Engineer: The target is a DUF5348 domain-containing protein from Bacillota: MKMEIVHEQLKRWGELVIRTEGGQTFELHLGDTTFDYEKRVFSFRASGAEFVIDGDCVESIEMHFSGVED

The starting binder is a nanobody, numbered sequentially along its chain: DVQLVESGGGLVHPGGSLRLSCAASGRTLSVYSMGWFRQAPGKDREFVAAIAWKANIMYYADSVQGRFTISRDNDKNSVYLQMNSLKPEDTAVYYCAASLDKDLSNDPDDYDYWGRGTQVTVSS

Folding the sequences together gives this model.
């Protein structure tokens, strides 16, 4: 999945749950996630350190909304 | 078991660069993530960086973000730490560590195997 798609969906929904290659799962929040298109990574802080994730390694996303259509 | 051997340490002036290597051998197919920790005399072991084994996911301590880059070469069963803009406070023994079952972690207790360490000294 291209990094631009992940970023667009995060802007739309405010938060996402992503699954990466290798099976890792992360919860992203729009205000806390930085996208770097030059290096093609996105980053966020957790537990006093910073994750840096390959922007194109996301296999799936789940969207959360307050409207509860699910 | 997994065996880890660090190399590439040495003496360097402030502002300089070093590249550390960690070669893994043994039951490396079980490795989930690998990382670097460091320990200066009289201080606790400190997290530096970690990388997932099957995805390009990295985790950096704030003290090294922007200066250090962790990378891996799965064909060589190796992890690297490129250290740029070195400062005297980076002086420590650097340890390579491997976790068999945890996502990237800054907690040394989540790592199952450790190398013997390589000395990095940053001094005029």
């Amino acid at each position: 999945m291209k990094m631009e798609i992940v970023h667009e969906q995060l802007k739309r929904w405010g938060e996402l749950v992503i699954r990466t290659e290798g099976g890792q799962t992360f919860e992203l929040h729009l205000g806390d996630t930085t996208f770097d298109y030059e290096k093609r990574v996105f980053s966020f802080r957790a537990s006093g350190a910073e994750f840096v994730i390959d922007g194109d390694c996301v296999e799936s996303i789940e969207m959360h909304f307050s409207g509860v259509e699910d | 078991d997994v065996q880890l051997v660090e190399s590439g340490g040495g003496l360097v002036h402030p502002g300089g660069s070093l590249r550390l290597s960690c070669a893994a051998s043994g039951r490396t197919l079980s490795v989930y993530s690998m990382g670097w920790f460091r320990q200066a005399p009289g201080k606790d072991r400190e997290f530096v960086a970690a990388i997932a084994w099957k995805a390009n996911i990295m985790y950096y301590a704030d003290s090294v973000q922007g200066r250090f880059t962790i990378s891996r070469d799965n064909d060589k069963n190796s992890v690297y730490l490129q250290m740029n803009s070195l400062k005297p406070e980076d002086t420590a023994v650097y340890y390579c560590a491997a976790s068999l079952d945890k996502d990237l972690s800054n907690d040394p207790d989540d790592y199952d195997y450790w190398g013997r360490g390589t000395q990095v000294t940053v001094s005029s």

How does it sit?

Analyst: Its CDR2 and adjoining framework run alongside a target strand, pairing backbones with target E50, V52 and D54, while CDR3 reaches target F51 and S47. All structures and binding changes here are computed, not measured.

Engineer: Binder Y32 grazes target G22 and Q24, K54 grazes target E21 and G22, and N56 hydrogen-bonds to target D54. Does Y32R+K54P+N56I hurt binding?

Analyst: Yes, the prediction is much worse, with no reliable placement. Isoleucine cannot make asparagine's side-chain bond, and proline may distort CDR2, but their effects are inseparable.

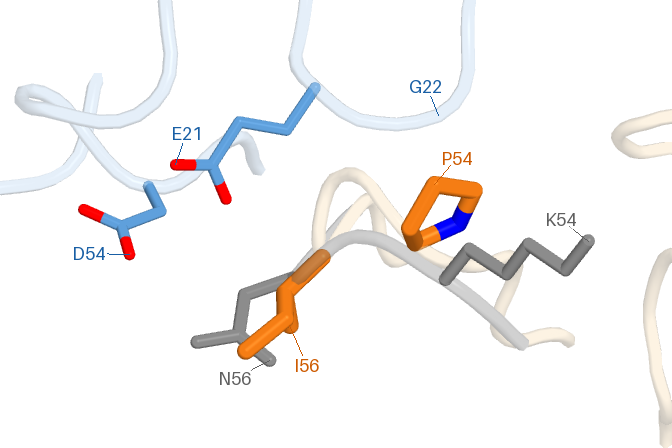
N56I and K54P near target E21, G22 and D54, with old side chains gray, new ones orange and target residues blue. Here and below, any dashes link polar atoms that lie close in one sampled model; the text follows the consensus of the predictions, so the two can differ.

Engineer: Binder N56 pairs with target D54, Y59 bonds to target A46's backbone and lies against A49, E50 and F51, and D103 brushes target Q24. What would you anticipate from N56R+Y59R+D103Y?

Analyst: A steep predicted decline, and an uncertain pose. Although the target is acidic, arginine may replace the packed tyrosine ring poorly.

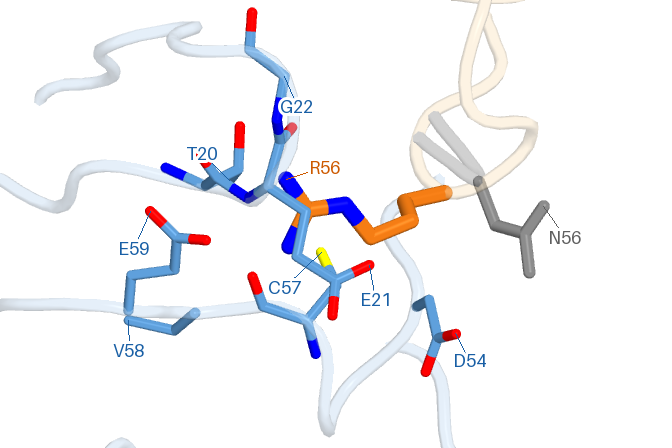
N56R near target E21, D54 and C57.

Engineer: Binder M58 pairs backbones with target V52 and rests against it. How does M58W change affinity?

Analyst: The prediction lowers it, without a trustworthy pose. The bulky indole may be hard to accommodate among these neighbors.

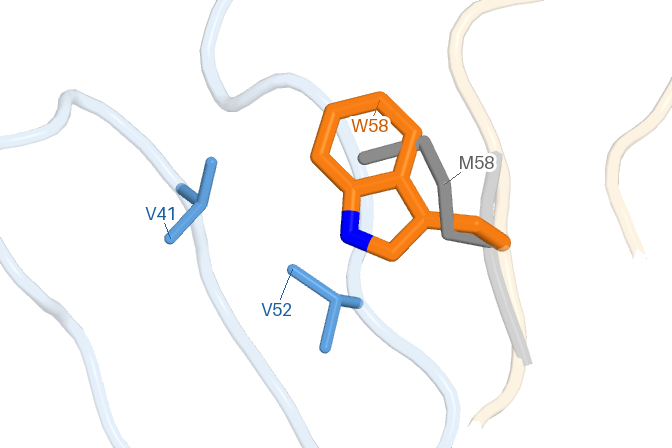
M58W beside target V41 and V52.

Engineer: Binder N106, in CDR3, bonds to target S47's backbone. True or false: N106P binds less tightly than the baseline.

Analyst: True, as modelled, and its position is uncertain. Proline cannot donate a hydrogen bond and may bend the loop.

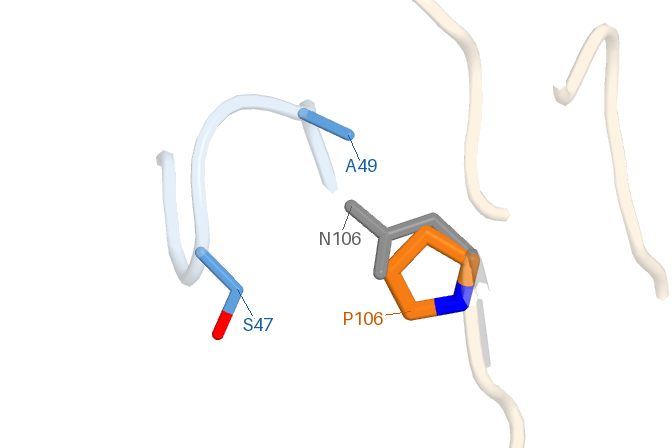
N106P near target S47 and A49.

Engineer: Binder A55 touches target E21, N56 bonds to target D54, and I57 nestles against target T20, Q24, F26 and I53. Does A55V+N56D+I57Q hurt?

Analyst: Yes, predicted binding falls sharply, with no settled pose. Plausibly, aspartate repels target D54 and glutamine suits the greasy patch poorly.

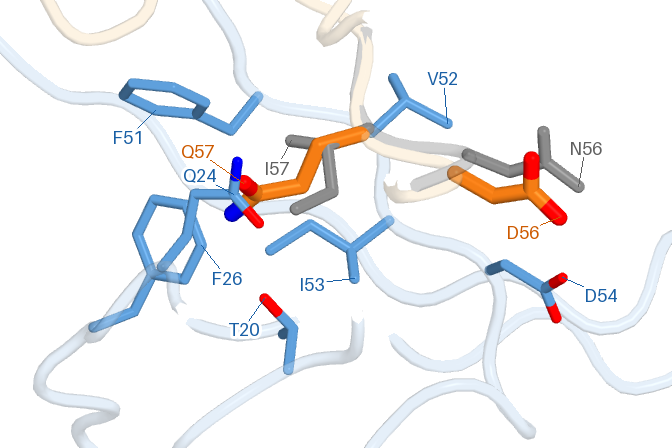
I57Q and N56D near target F26, I53 and D54.

Engineer: Take those same binder positions Y32, by target G22, I57, on target F26 and I53, and N106, at target S47. What do you expect from Y32K+I57V+N106P?

Analyst: A large computed decline, without dependable contacts. N106P is unfavorable alone, so this says little about the other two substitutions.

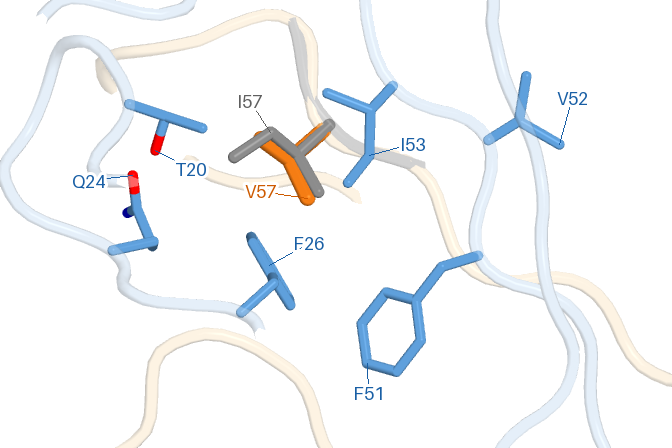
I57V near target F26 and I53.

Engineer: Binder Y32, in CDR1, only skims target G22 and Q24. How does Y32L alone affect affinity?

Analyst: Predicted affinity drops, and the pose is unresolved. Such faint contacts don't explain it; perhaps the ring supports the binder's loops.

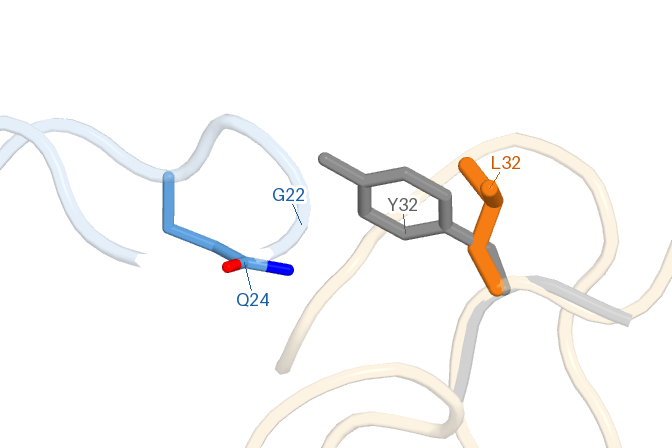
Y32L near target G22 and Q24.

Engineer: Binder K54 skims target E21 and G22, while Y59 and L104 both lean on target F51. True or false: K54R+Y59K+L104F binds less tightly.

Analyst: True, by a wide predicted margin, with no clear placement. Losing the tyrosine ring or crowding target F51 could contribute.

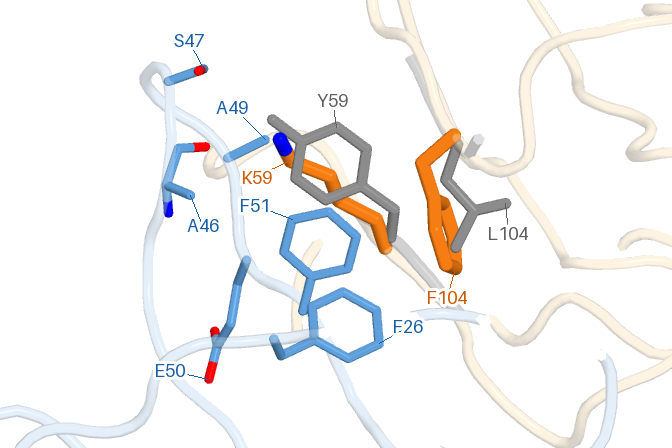
Y59K and L104F around target A49, E50 and F51.

Engineer: Binder A55, in CDR2, sits against target E21. Does A55G hurt?

Analyst: No, it is predicted to help greatly, and this mutant becomes the baseline. Glycine makes no steady contact itself, but binder W53 and K54 now press against target G22. Binder N56 gains a bond to target E21's backbone, giving up its side-chain contacts with target D54 while keeping the backbone pairing. Glycine probably lets the turn settle into a shape alanine resists.

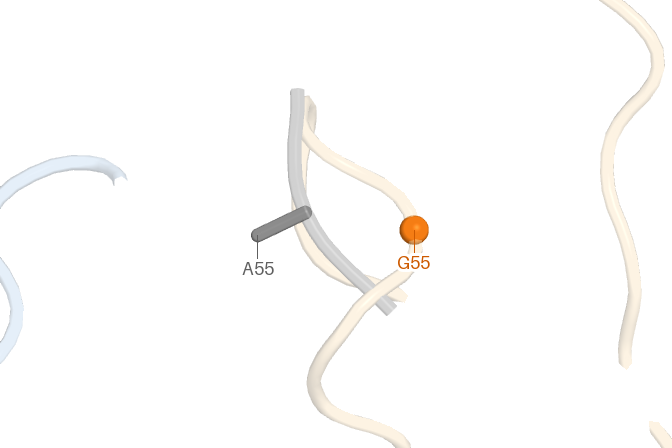
A55G, with no target residue close enough to be drawn.

Engineer: Binder V31 has no steady contact, M58 lies on target V52, and K102's backbone bonds to target Q24. What would V31I+M58W+K102L do?

Analyst: Binding is expected to decline steeply, with no credible pose. M58W is unfavorable alone in the starting design, but the cause here isn't isolated.

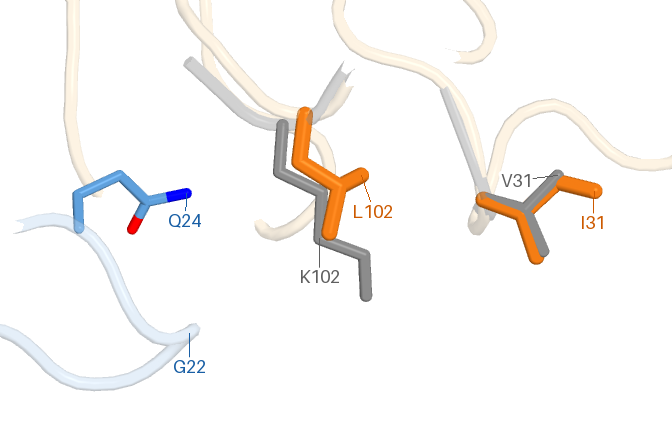
K102L and V31I, with target G22 and Q24.

Engineer: Binder W53 rests on target G22 and bonds to its backbone; G55 and P108 have no lasting contact. How does W53R+G55A+P108E change affinity?

Analyst: It falls far in the prediction, leaving placement uncertain. Restoring alanine probably undoes the glycine's benefit, and the other substitutions may add to that.

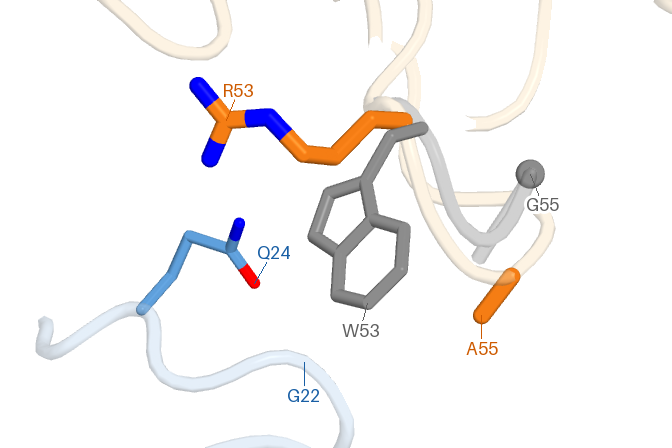
W53R and G55A near target G22 and Q24.

Engineer: Binder W53 covers target G22, N56 contacts target E21, D54 and C57, and L104 meets target F51. True or false: W53E+N56Y+L104M binds less tightly.

Analyst: True, much less in the model, with no firm pose. Glutamate adds negative charge near target E21, and tyrosine may overfill asparagine's space.

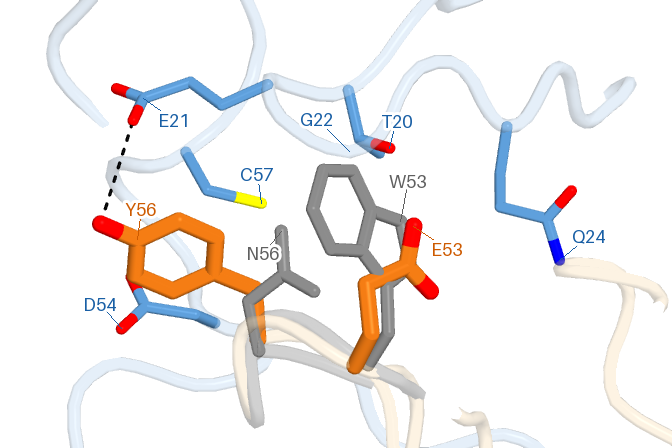
N56Y and W53E near target E21, G22, D54 and C57.

Engineer: Binder I57 touches target T20, Q24, F26, F51 and I53, M58 pairs with target V52, and K102 bonds to target Q24. Does I57V+M58W+K102L hurt?

Analyst: No, predicted binding improves, and all three substitutions join the baseline. V57 keeps to target F26 and I53, W58 retains the pairing and spreads over target V52 and D54, and L102 preserves the backbone bond. Binder D62 also gains backbone bonding and packing with target G48.

M58W+K102L fares badly with V31I but well with I57V. The smaller valine may let the strand shift to suit tryptophan, or V31I may be harmful. No single substitution earns the credit.

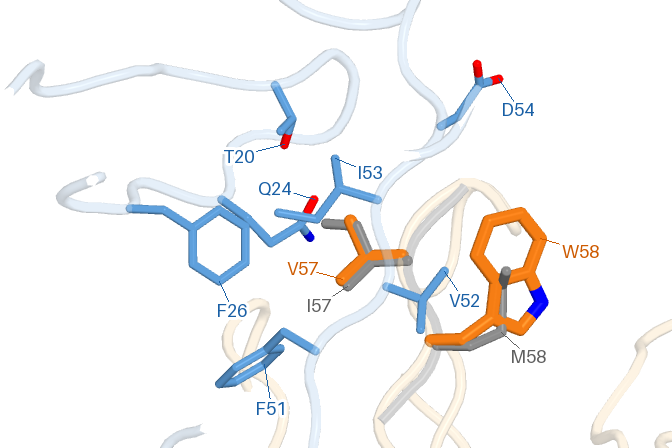
I57V and M58W against target F26, V52, I53 and D54.

Engineer: Binder W58 now covers target V52 and D54. What would you anticipate from W58E?

Analyst: A severe predicted decline, with no reliable pose. Glutamate probably forfeits the nonpolar cover on target V52 and repels target D54.

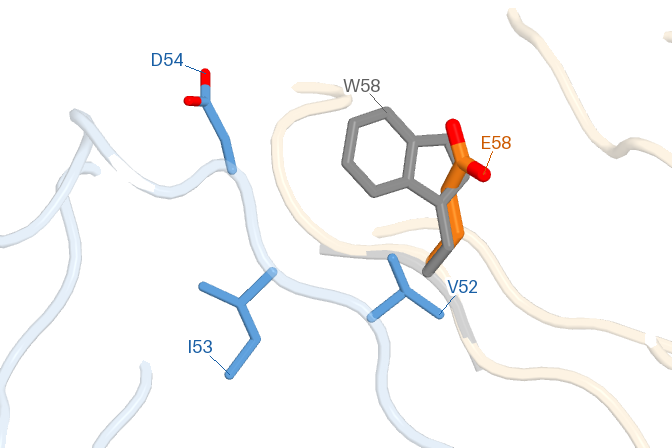
W58E near target V52, I53 and D54.

Engineer: Binder V57 tucks against target F26 and I53. How does V57F change affinity?

Analyst: The model lowers it greatly and cannot place the binder securely. The site accepts valine or isoleucine, so the ring is probably too large.

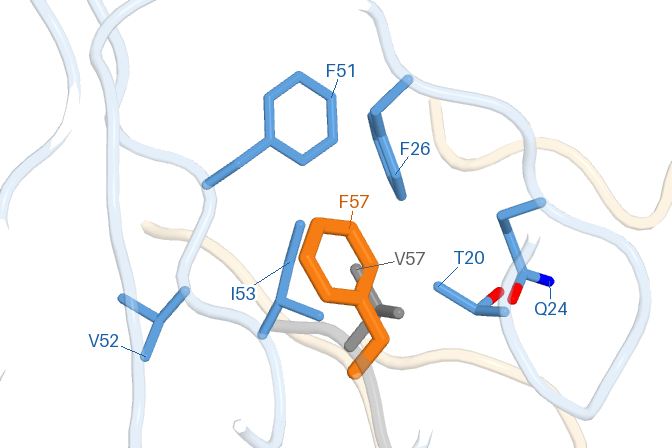
V57F near target F26, F51 and I53.

Engineer: Binder L29 has no steady contact, D103 brushes target Q24 and T25, and N106 bonds to target S47. True or false: L29S+D103N+N106P binds less tightly.

Analyst: True, far less by prediction, and the pose is doubtful. Proline again removes a hydrogen-bond donor, and serine might loosen CDR1.

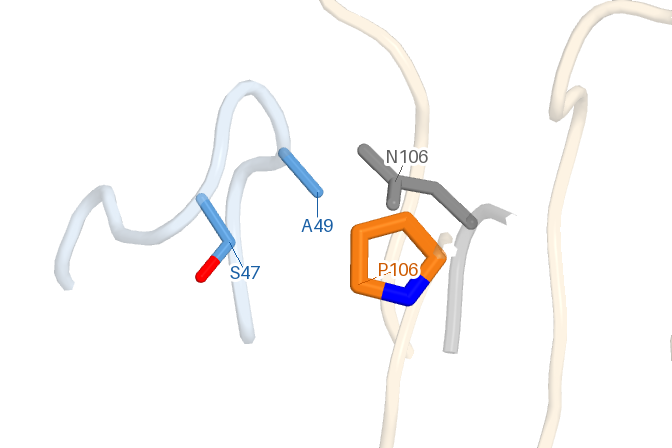
N106P beside target S47 and A49.

Engineer: Binder W53 and Y59 bond to the backbones of target G22 and A46 respectively, and L102's backbone bonds to target Q24. Does W53Y+Y59F+L102M hurt?

Analyst: Yes, computed binding is far weaker, with no dependable pose. These substitutions look conservative, but phenylalanine lacks the hydroxyl that presumably reaches target A46.

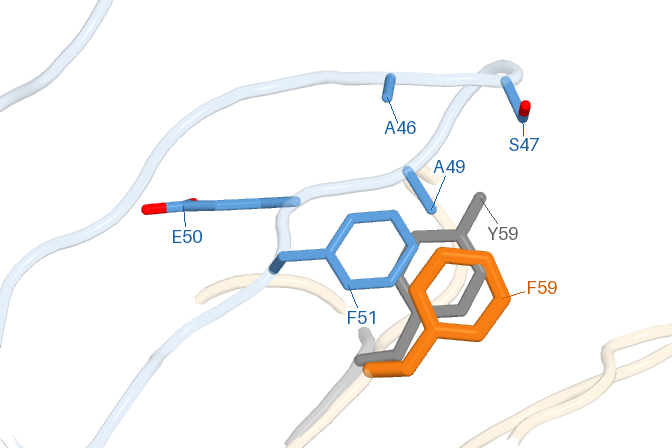
Y59F near target A46, A49 and F51.

Engineer: Binder W53 lies on target G22, Y59 spans target A46, A49, E50 and F51, and L104 touches target F51. What do you expect from W53N+Y59F+L104I?

Analyst: A large predicted decline. N53 keeps the target G22 contacts and adds a bond to target Q24, I104 still meets target F51, and binder W58 reaches target V41. But F59 loses target A46 and E50, binder Y60 loses target E50 and V52, and binder D62 loses its backbone bond to target G48. That end of the paired strand seems to loosen, possibly for want of the hydroxyl.

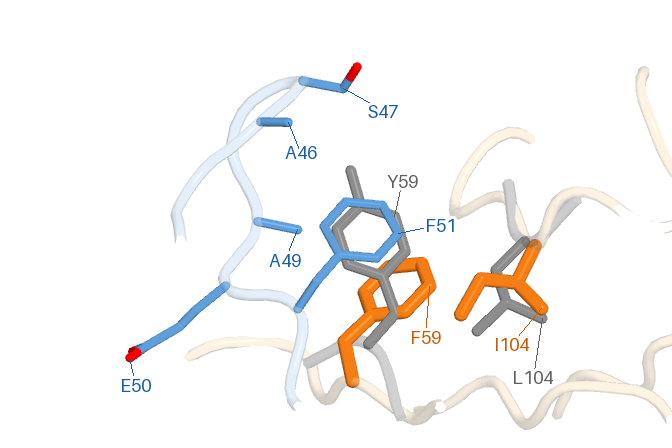
Y59F and L104I around target A46, A49 and F51.

Engineer: Which design comes out best overall?

Analyst: A55G+I57V+M58W+K102L, predicted to bind far better than the start, with a confidently modelled interface: DVQLVESGGGLVHPGGSLRLSCAASGRTLSVYSMGWFRQAPGKDREFVAAIAWKGNVWYYADSVQGRFTISRDNDKNSVYLQMNSLKPEDTAVYYCAASLDLDLSNDPDDYDYWGRGTQVTVSS

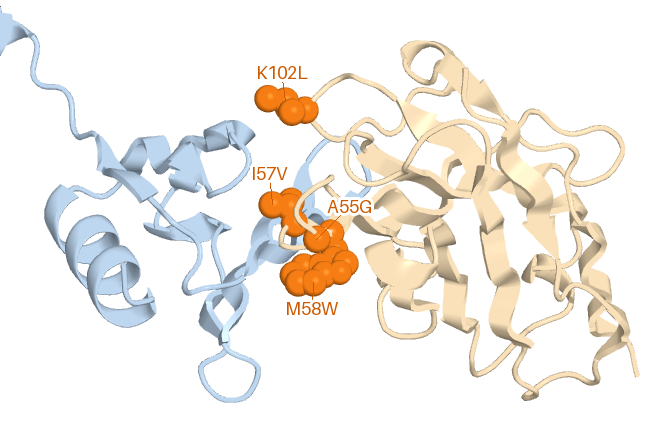
The final complex, target pale blue and binder pale orange, with side chains that differ from the start as orange spheres.

Engineer: What does this target want from a binder?

Analyst: The predictions favor a paired strand, with binder N56, W58 and Y60 bonding to the backbones of target D54, V52 and E50. Glycine at binder 55 is the clearest gain. Binder 57 suits a modest branched hydrophobe against target F26 and I53, and 58 a nonpolar cover for target V52, with tryptophan favored only together with V57 and L102.

They also favor keeping binder Y32 and N106. Binder W53 over target G22, N56, Y59 reaching target A46 and L104 on target F51 look worth keeping too, though they change only in combinations. Binder D62's salt bridge to target R45 and Q65's bond to target E50 persist but go untested.

They disfavor negative charge at binder 58, a bulky ring at 57 and proline at 106, and no mutant that adds arginine against this acidic target is predicted to improve.